Client: The target is tail protein X from Roseobacteraceae: MKYRTEKGDVLDAICAAHYGANGFDLQKVLAANMGLAALGPVFPRGIMIELPEDARIDPKPQMIRLVD

The starting binder is: QAPFPVSFENFANFPGLDPGMREMTRLAFSFIESNEFFDLDTPEDIKALVRRFMERIRDLDPEMRRLLRAVFIHAIAVIYEAAQERRRRRQ

Backbone model:
Amino acid sequence: MKYRTEKGDVLDAICAAHYGANGFDLQKVLAANMGLAALGPVFPRGIMIELPEDARIDPKPQMIRLVD
Amino acid sequence: QAPFPVSFENFANFPGLDPGMREMTRLAFSFIESNEFFDLDTPEDIKALVRRFMERIRDLDPEMRRLLRAVFIHAIAVIYEAAQERRRRRQ
Repeated sequence: MKYRTEKGDVLDAICAAHYGANGFDLQKVLAANMGLAALGPVFPRGIMIELPEDARIDPKPQMIRLVD
Repeated sequence: QAPFPVSFENFANFPGLDPGMREMTRLAFSFIESNEFFDLDTPEDIKALVRRFMERIRDLDPEMRRLLRAVFIHAIAVIYEAAQERRRRRQ
């Protein structure tokens, strides 16, 4: 899936919104988006982000949260 | 309960100016490098590293924690891309 950024977007927030509370595999997102590092920690508007399905972590009865 | 060295807290209090973002990025690199046991290809190591960082800053206000998290994720992306470039050259 591709996502077009808004000004002020950050990668972890984009991924959390797409993949959900079960978390995601950051390195798979980075592998699909080589070159993101040059954009800095906060994105401008109009960047196309690939959100690969294999970065999704399987849901389990025990929710795994990225926060903590 | 003091989650960070004083030097990190000084940089974390920056208002988000470009020089402050650069210094926070450098400090994020230093934190990552001091955790030499993590592997960029191991998702659990990356999650554990992020969790340790967020635990250290949990006493900061929420807006500062969001900024520092974004900087930390960016530092991981920089290191990841550099490591992948090294692998491509070795092939």

Consultant: The structures and binding effects are all computed, not measured, and may be mistaken.

Client: If the binder's phenylalanine 37 to glycine, threonine 42 to serine and proline 43 to serine were adopted, would they be worth keeping?

Consultant: Yes, predicted binding improves, and this becomes the template, the design later substitutions build on. In helix 3, Pro43 rested against target Asp25 and Gln27; Ser43 instead hydrogen-bonds to Asp25. In the preceding loop, position 37 stays off the target and 42 still grazes it. Binder Leu40 loses a backbone hydrogen bond to target Gln27, and Ala77 loosens from target Leu30. The new bond may help, but no substitution can be credited alone.

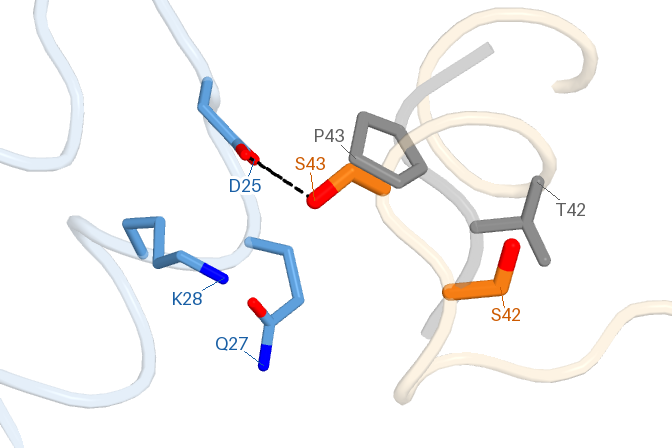
Proline 43 to serine and threonine 42 to serine near target Asp25, Gln27 and Lys28, with old side chains gray, new ones orange and target residues blue. Throughout, dashed lines are the polar contacts of just the one model drawn; the text counts only contacts that most of the models share.

Client: Does isoleucine 73 to valine weaken or strengthen binding?

Consultant: Neither; predicted binding is steady, so the template stays. The shorter helix 4 side chain still reaches target Leu11, Asp12 and Leu26, suggesting that one carbon is dispensable here.

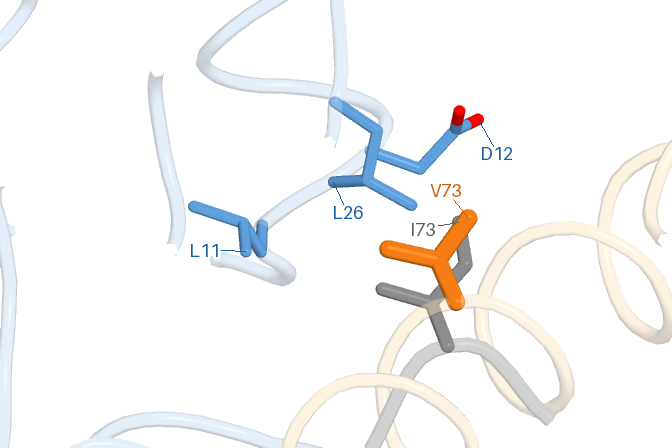
Isoleucine 73 to valine beside target Leu11, Asp12 and Leu26.

Client: True or false: valine 71 to phenylalanine with histidine 74 to asparagine would outperform the template.

Consultant: False, they are predicted to tie, and neither substitution is kept. In helix 4, Phe71 meets target Pro41 as valine did. Asn74 retains histidine's hydrogen bond to the target's Ala37 backbone and adds one to its Gly40, but stops packing against Ala37. These effects may offset each other.

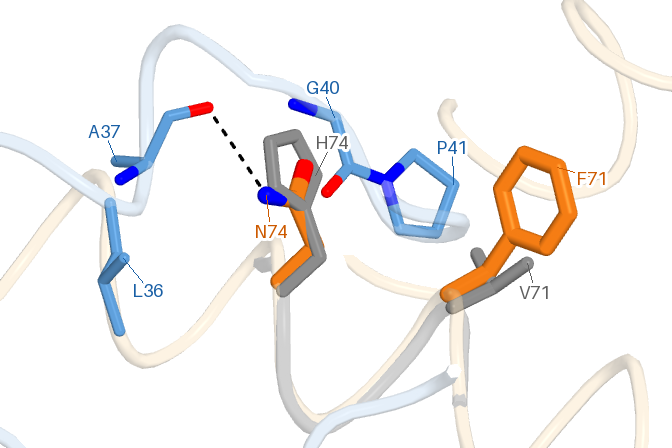
Histidine 74 to asparagine and valine 71 to phenylalanine near target Ala37, Gly40 and Pro41.

Client: Would threonine 25 to histidine with glutamate 81 to tyrosine be worth keeping?

Consultant: No, modelled binding declines. Glu81, in helix 4, hydrogen-bonds to the backbone of target Gly35, Leu36 and Ala37. Tyr81 touches more residues but trades those bonds for ones to target Leu30 and Asn33. His25, in helix 2, gains contact with target Pro41. A carboxylate probably suits that stretch of backbone better, though His25 could share the blame.

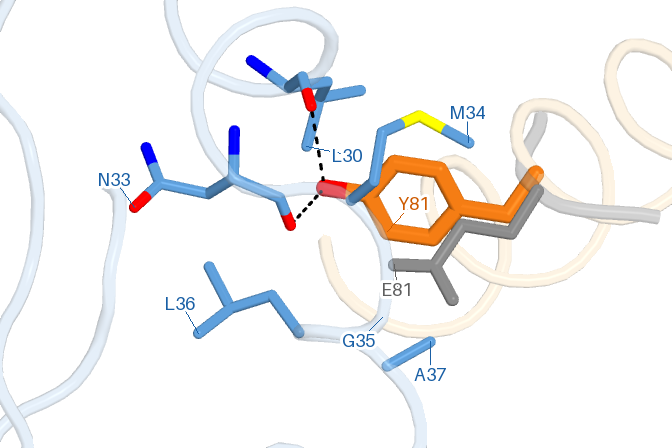
Glutamate 81 to tyrosine beside target Leu30 and Asn33 through Ala37.

Client: Does lysine 47 to arginine weaken or strengthen binding?

Consultant: Neither, by the prediction. Lys47, in helix 3, has no lasting target contact, and arginine only brushes target Asp25 and Ile57.

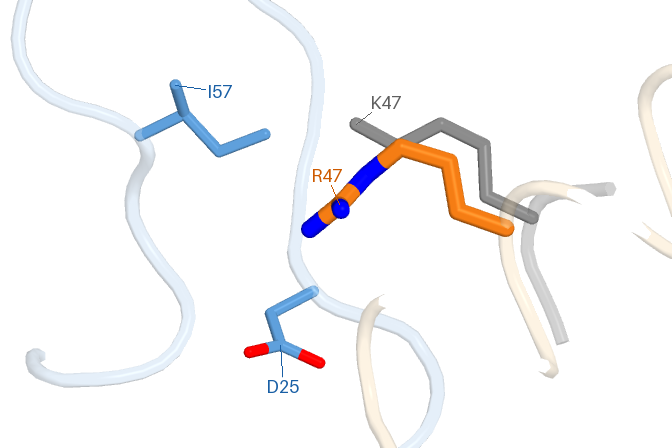
Lysine 47 to arginine near target Asp25 and Ile57.

Client: True or false: leucine 40 to glycine would outperform the template.

Consultant: True, it is expected to bind better and becomes the template. This loop position skims target Gln27 before and after, while binder Ile73 loses contact with target Leu11. The contacts don't explain the gain.

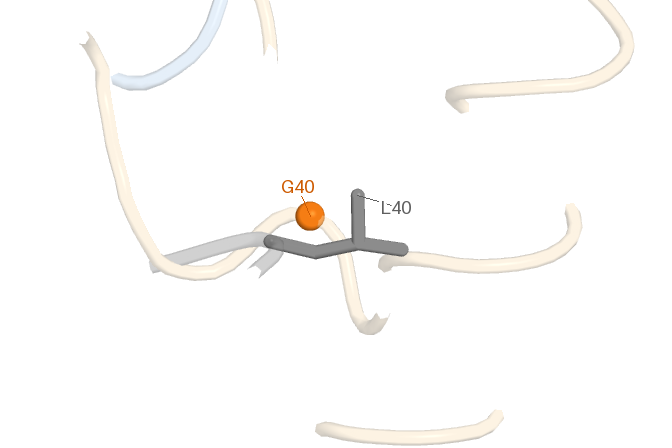
Leucine 40 to glycine, with no target residue near enough to draw.

Client: Would histidine 74 to tyrosine with alanine 77 to leucine be worth adopting?

Consultant: Yes, predicted binding improves, and both enter the template. Tyr74 keeps the hydrogen bond to target Ala37 and now packs against that residue as well as target Gly40 and Pro41. One helical turn along, Leu77 settles against target Leu30, Leu36 and Ala37, which alanine hardly reached. Binder Ala70 and Tyr80 lose contact with target Val10 and Met34, respectively. Fuller nonpolar packing from either substitution could explain the gain.

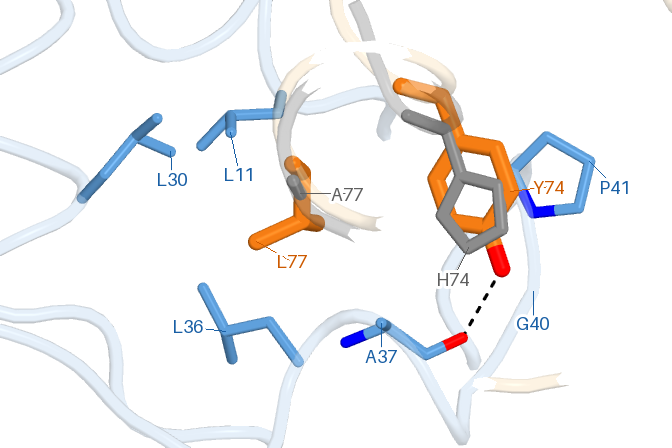
Histidine 74 to tyrosine and alanine 77 to leucine near target Leu30, Leu36, Ala37, Gly40 and Pro41.

Client: Do aspartate 41 to glutamate, isoleucine 73 to leucine and tyrosine 74 to alanine together weaken or strengthen binding?

Consultant: They weaken predicted binding greatly. Ala74 touches only target Pro41, with no hydrogen bond. Leu73 keeps isoleucine's partners, and loop residue 41 loses a faint contact with target Gln27. The binder also shifts, and its Ser43 and Ile46 lose their hold on the target. Removing the tyrosine is the likeliest cause, though this step doesn't isolate it.

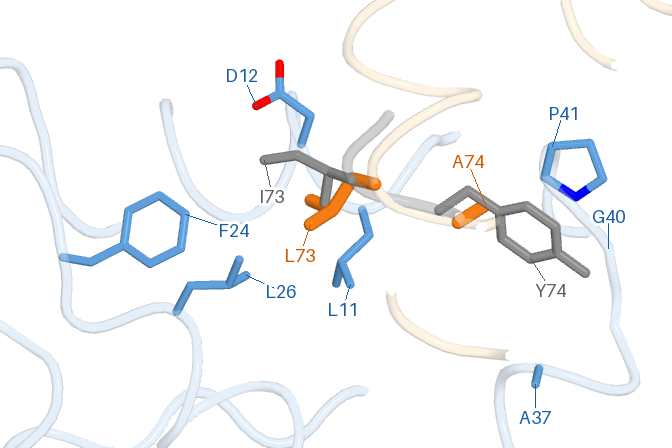
Isoleucine 73 to leucine and tyrosine 74 to alanine near target Leu11, Asp12, Leu26, Ala37 and Pro41.

Client: True or false: combining proline 5 to lysine, isoleucine 73 to aspartate and glutamate 81 to aspartate would beat the template.

Consultant: False, it is expected to underperform. Asp73 loses target Leu11 and puts a negative charge beside target Asp12, which probably repels it. Asp81 keeps the backbone bonds but no longer packs against target Met34 and Gly35. Loop residue 5 loses a glancing touch on target Ala37. Any of these could contribute.

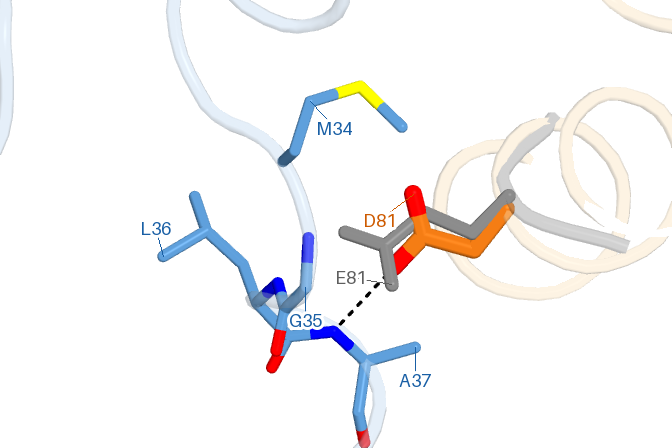
Glutamate 81 to aspartate beside target Met34 through Ala37.

Client: Would leucine 77 to alanine with alanine 82 to valine be worth keeping?

Consultant: Not especially; computed binding barely changes. Ala77 gives up leucine's packing and just grazes target Leu30, while position 82 in helix 4 stays off the interface. This suggests Tyr74 supplied most of the gain when it arrived with Leu77.

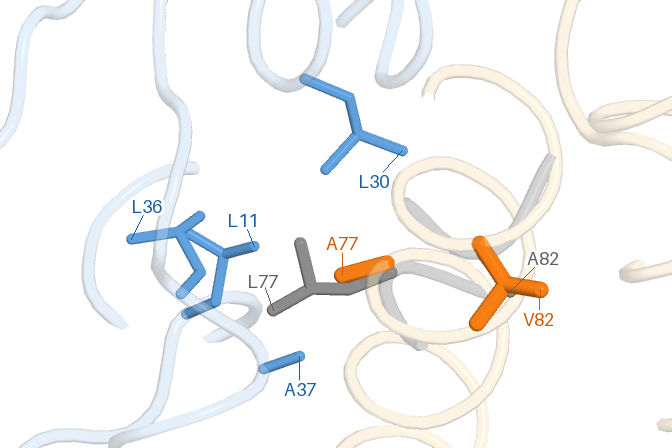
Leucine 77 to alanine and alanine 82 to valine, with target Leu30, Leu36 and Ala37.

Client: On the current template, does lysine 47 to arginine weaken or strengthen binding?

Consultant: Neither; the prediction is level again. Here neither positively charged side chain holds a contact with the target.

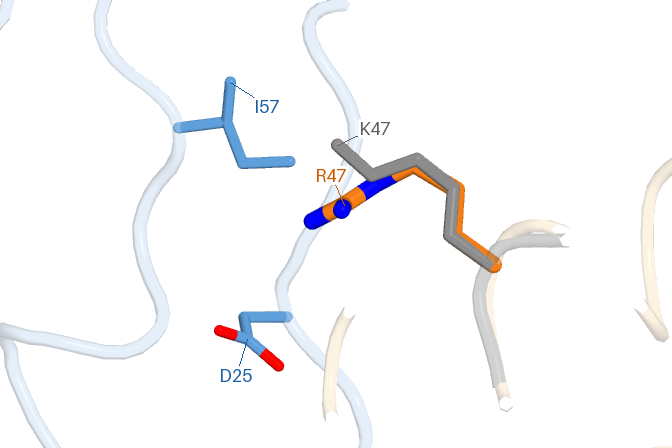
Lysine 47 to arginine, with target Asp25 and Ile57.

Client: True or false: tyrosine 74 to isoleucine would outperform the template.

Consultant: False, its modelled binding is weaker. Ile74 still lies against target Ala37, Gly40 and Pro41, but its side chain cannot hydrogen-bond. Binder Ile76, Tyr80 and Glu81 also lose some packing, despite gains elsewhere. Nonpolar contact alone seems insufficient at 74.

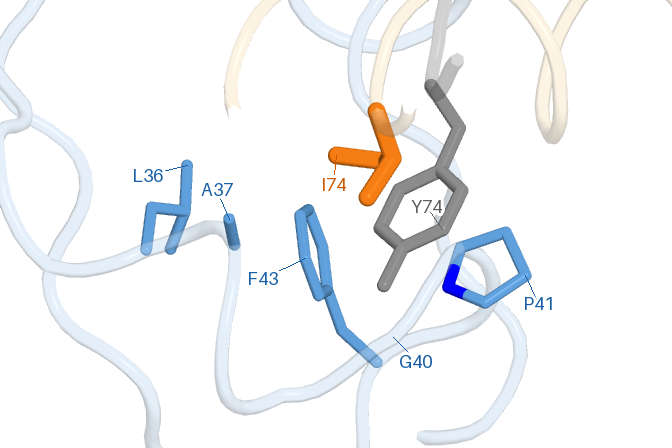
Tyrosine 74 to isoleucine near target Ala37, Gly40 and Pro41.

Client: Would lysine 47 to arginine with alanine 82 to valine be worth adopting?

Consultant: Not especially; predicted binding hardly moves. Neither position engages the target before or after, so the template stands.

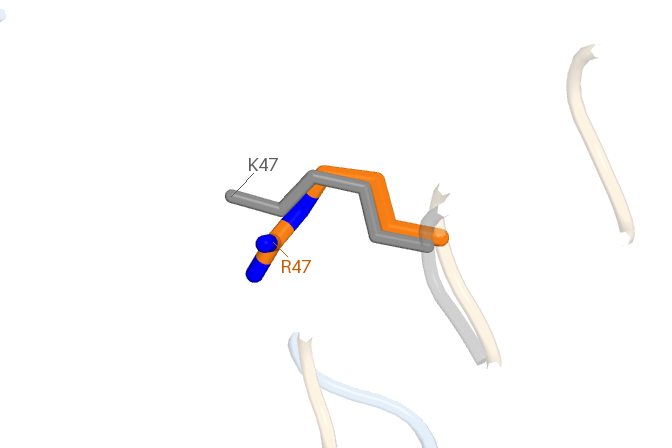
Lysine 47 to arginine, with no target residue close enough to show.

Client: Do phenylalanine 14 to serine, aspartate 41 to threonine and glutamate 81 to aspartate weaken or strengthen binding?

Consultant: They weaken it sharply in the prediction. This time Asp81 bonds only to target Ala37 and loses contact with target Met34, suggesting that the shorter side chain reaches less reliably. Thr41 skims target Gln27 as aspartate did, and binder Ser43 gains a bond to it. Loop residue 14 stays off the target, but losing its ring could affect the binder's fold, so the cause is uncertain.

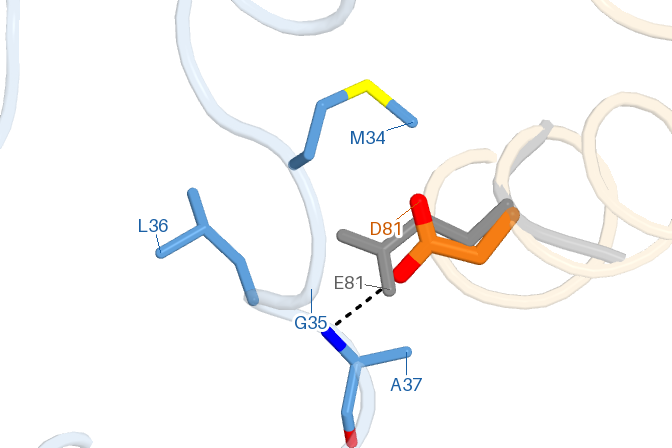
Glutamate 81 to aspartate near target Met34, Gly35, Leu36 and Ala37.

Client: True or false: glutamine 1 to methionine would outperform the template.

Consultant: False, a tie is expected. The binder's first residue makes no stable target contact in either form.

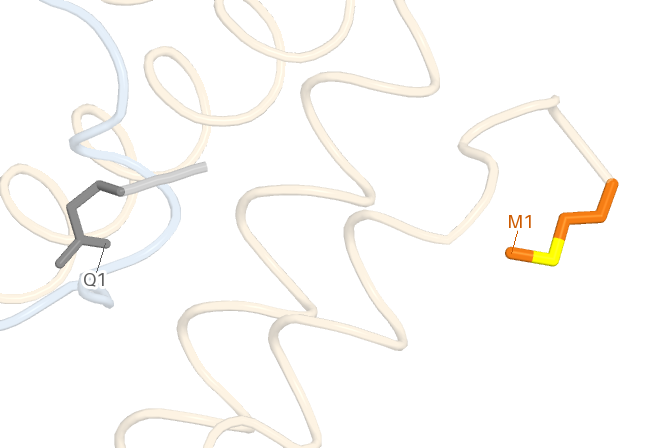
Glutamine 1 to methionine, with the old binder overlaid on the new pose and no target residue near enough to draw.

Client: Would leucine 17 to lysine, tyrosine 74 to leucine and glutamate 81 to isoleucine be worth keeping?

Consultant: No, predicted binding falls steeply. The binder cannot be placed reliably, so its new contacts are unknown. Loop residue Leu17 had no lasting target contact, whereas Tyr74 and Glu81 made hydrogen bonds that their replacements cannot. Losing both is a plausible cause, though Lys17 may contribute.

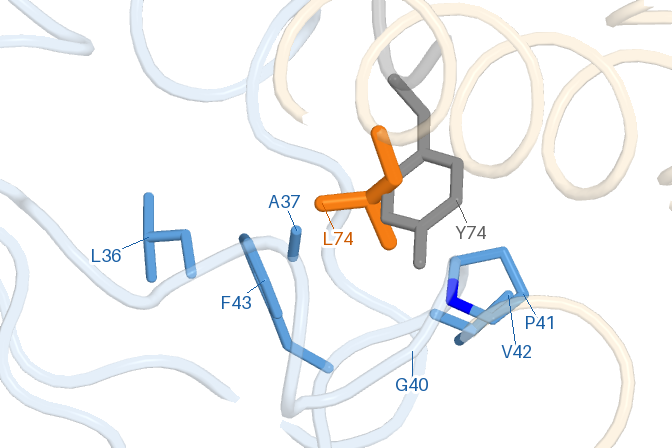
Tyrosine 74 to leucine, with target Ala37, Gly40 and Pro41.

Client: Which design comes out best overall?

Consultant: The template from the seventh step, carrying Gly37, Gly40, Ser42, Ser43, Tyr74 and Leu77. It is predicted to bind far better than the starting binder, with a confidently modelled interface.

Its sequence is: QAPFPVSFENFANFPGLDPGMREMTRLAFSFIESNEGFDGDSSEDIKALVRRFMERIRDLDPEMRRLLRAVFIYAILVIYEAAQERRRRRQ

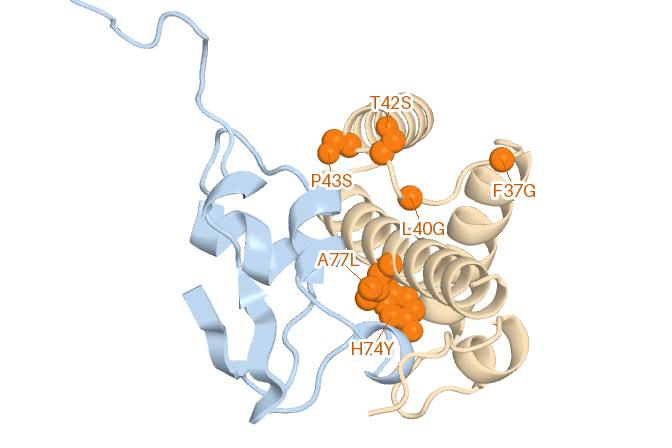
The whole final complex, with the target pale blue, the binder pale orange and side chains that differ from the start as orange spheres.

Client: What does this target want from a binder?

Consultant: The predictions favor an interface carried by helix 4, with side chains that hydrogen-bond to the target's exposed backbone. Glutamate suits position 81, reaching target Gly35 through Ala37. Tyrosine suits 74, bonding to target Ala37 while covering its Gly40 and Pro41. Position 73 favors a nonpolar side chain, isoleucine or valine, against target Leu11 and Leu26, while 77 appears to accept leucine or alanine.

Around these, binder Arg69 forms a salt bridge with target Asp12, and binder Ser43 bonds to target Asp25. The binder's Phe11, Ile46, Ile76, Tyr80 and Gln84 add packing, though their individual worth is untested.

The predictions argue against a purely nonpolar side chain at 74. Less certainly, since these came with other substitutions, they disfavor shortening or replacing Glu81 and putting a negative charge at 73, beside target Asp12.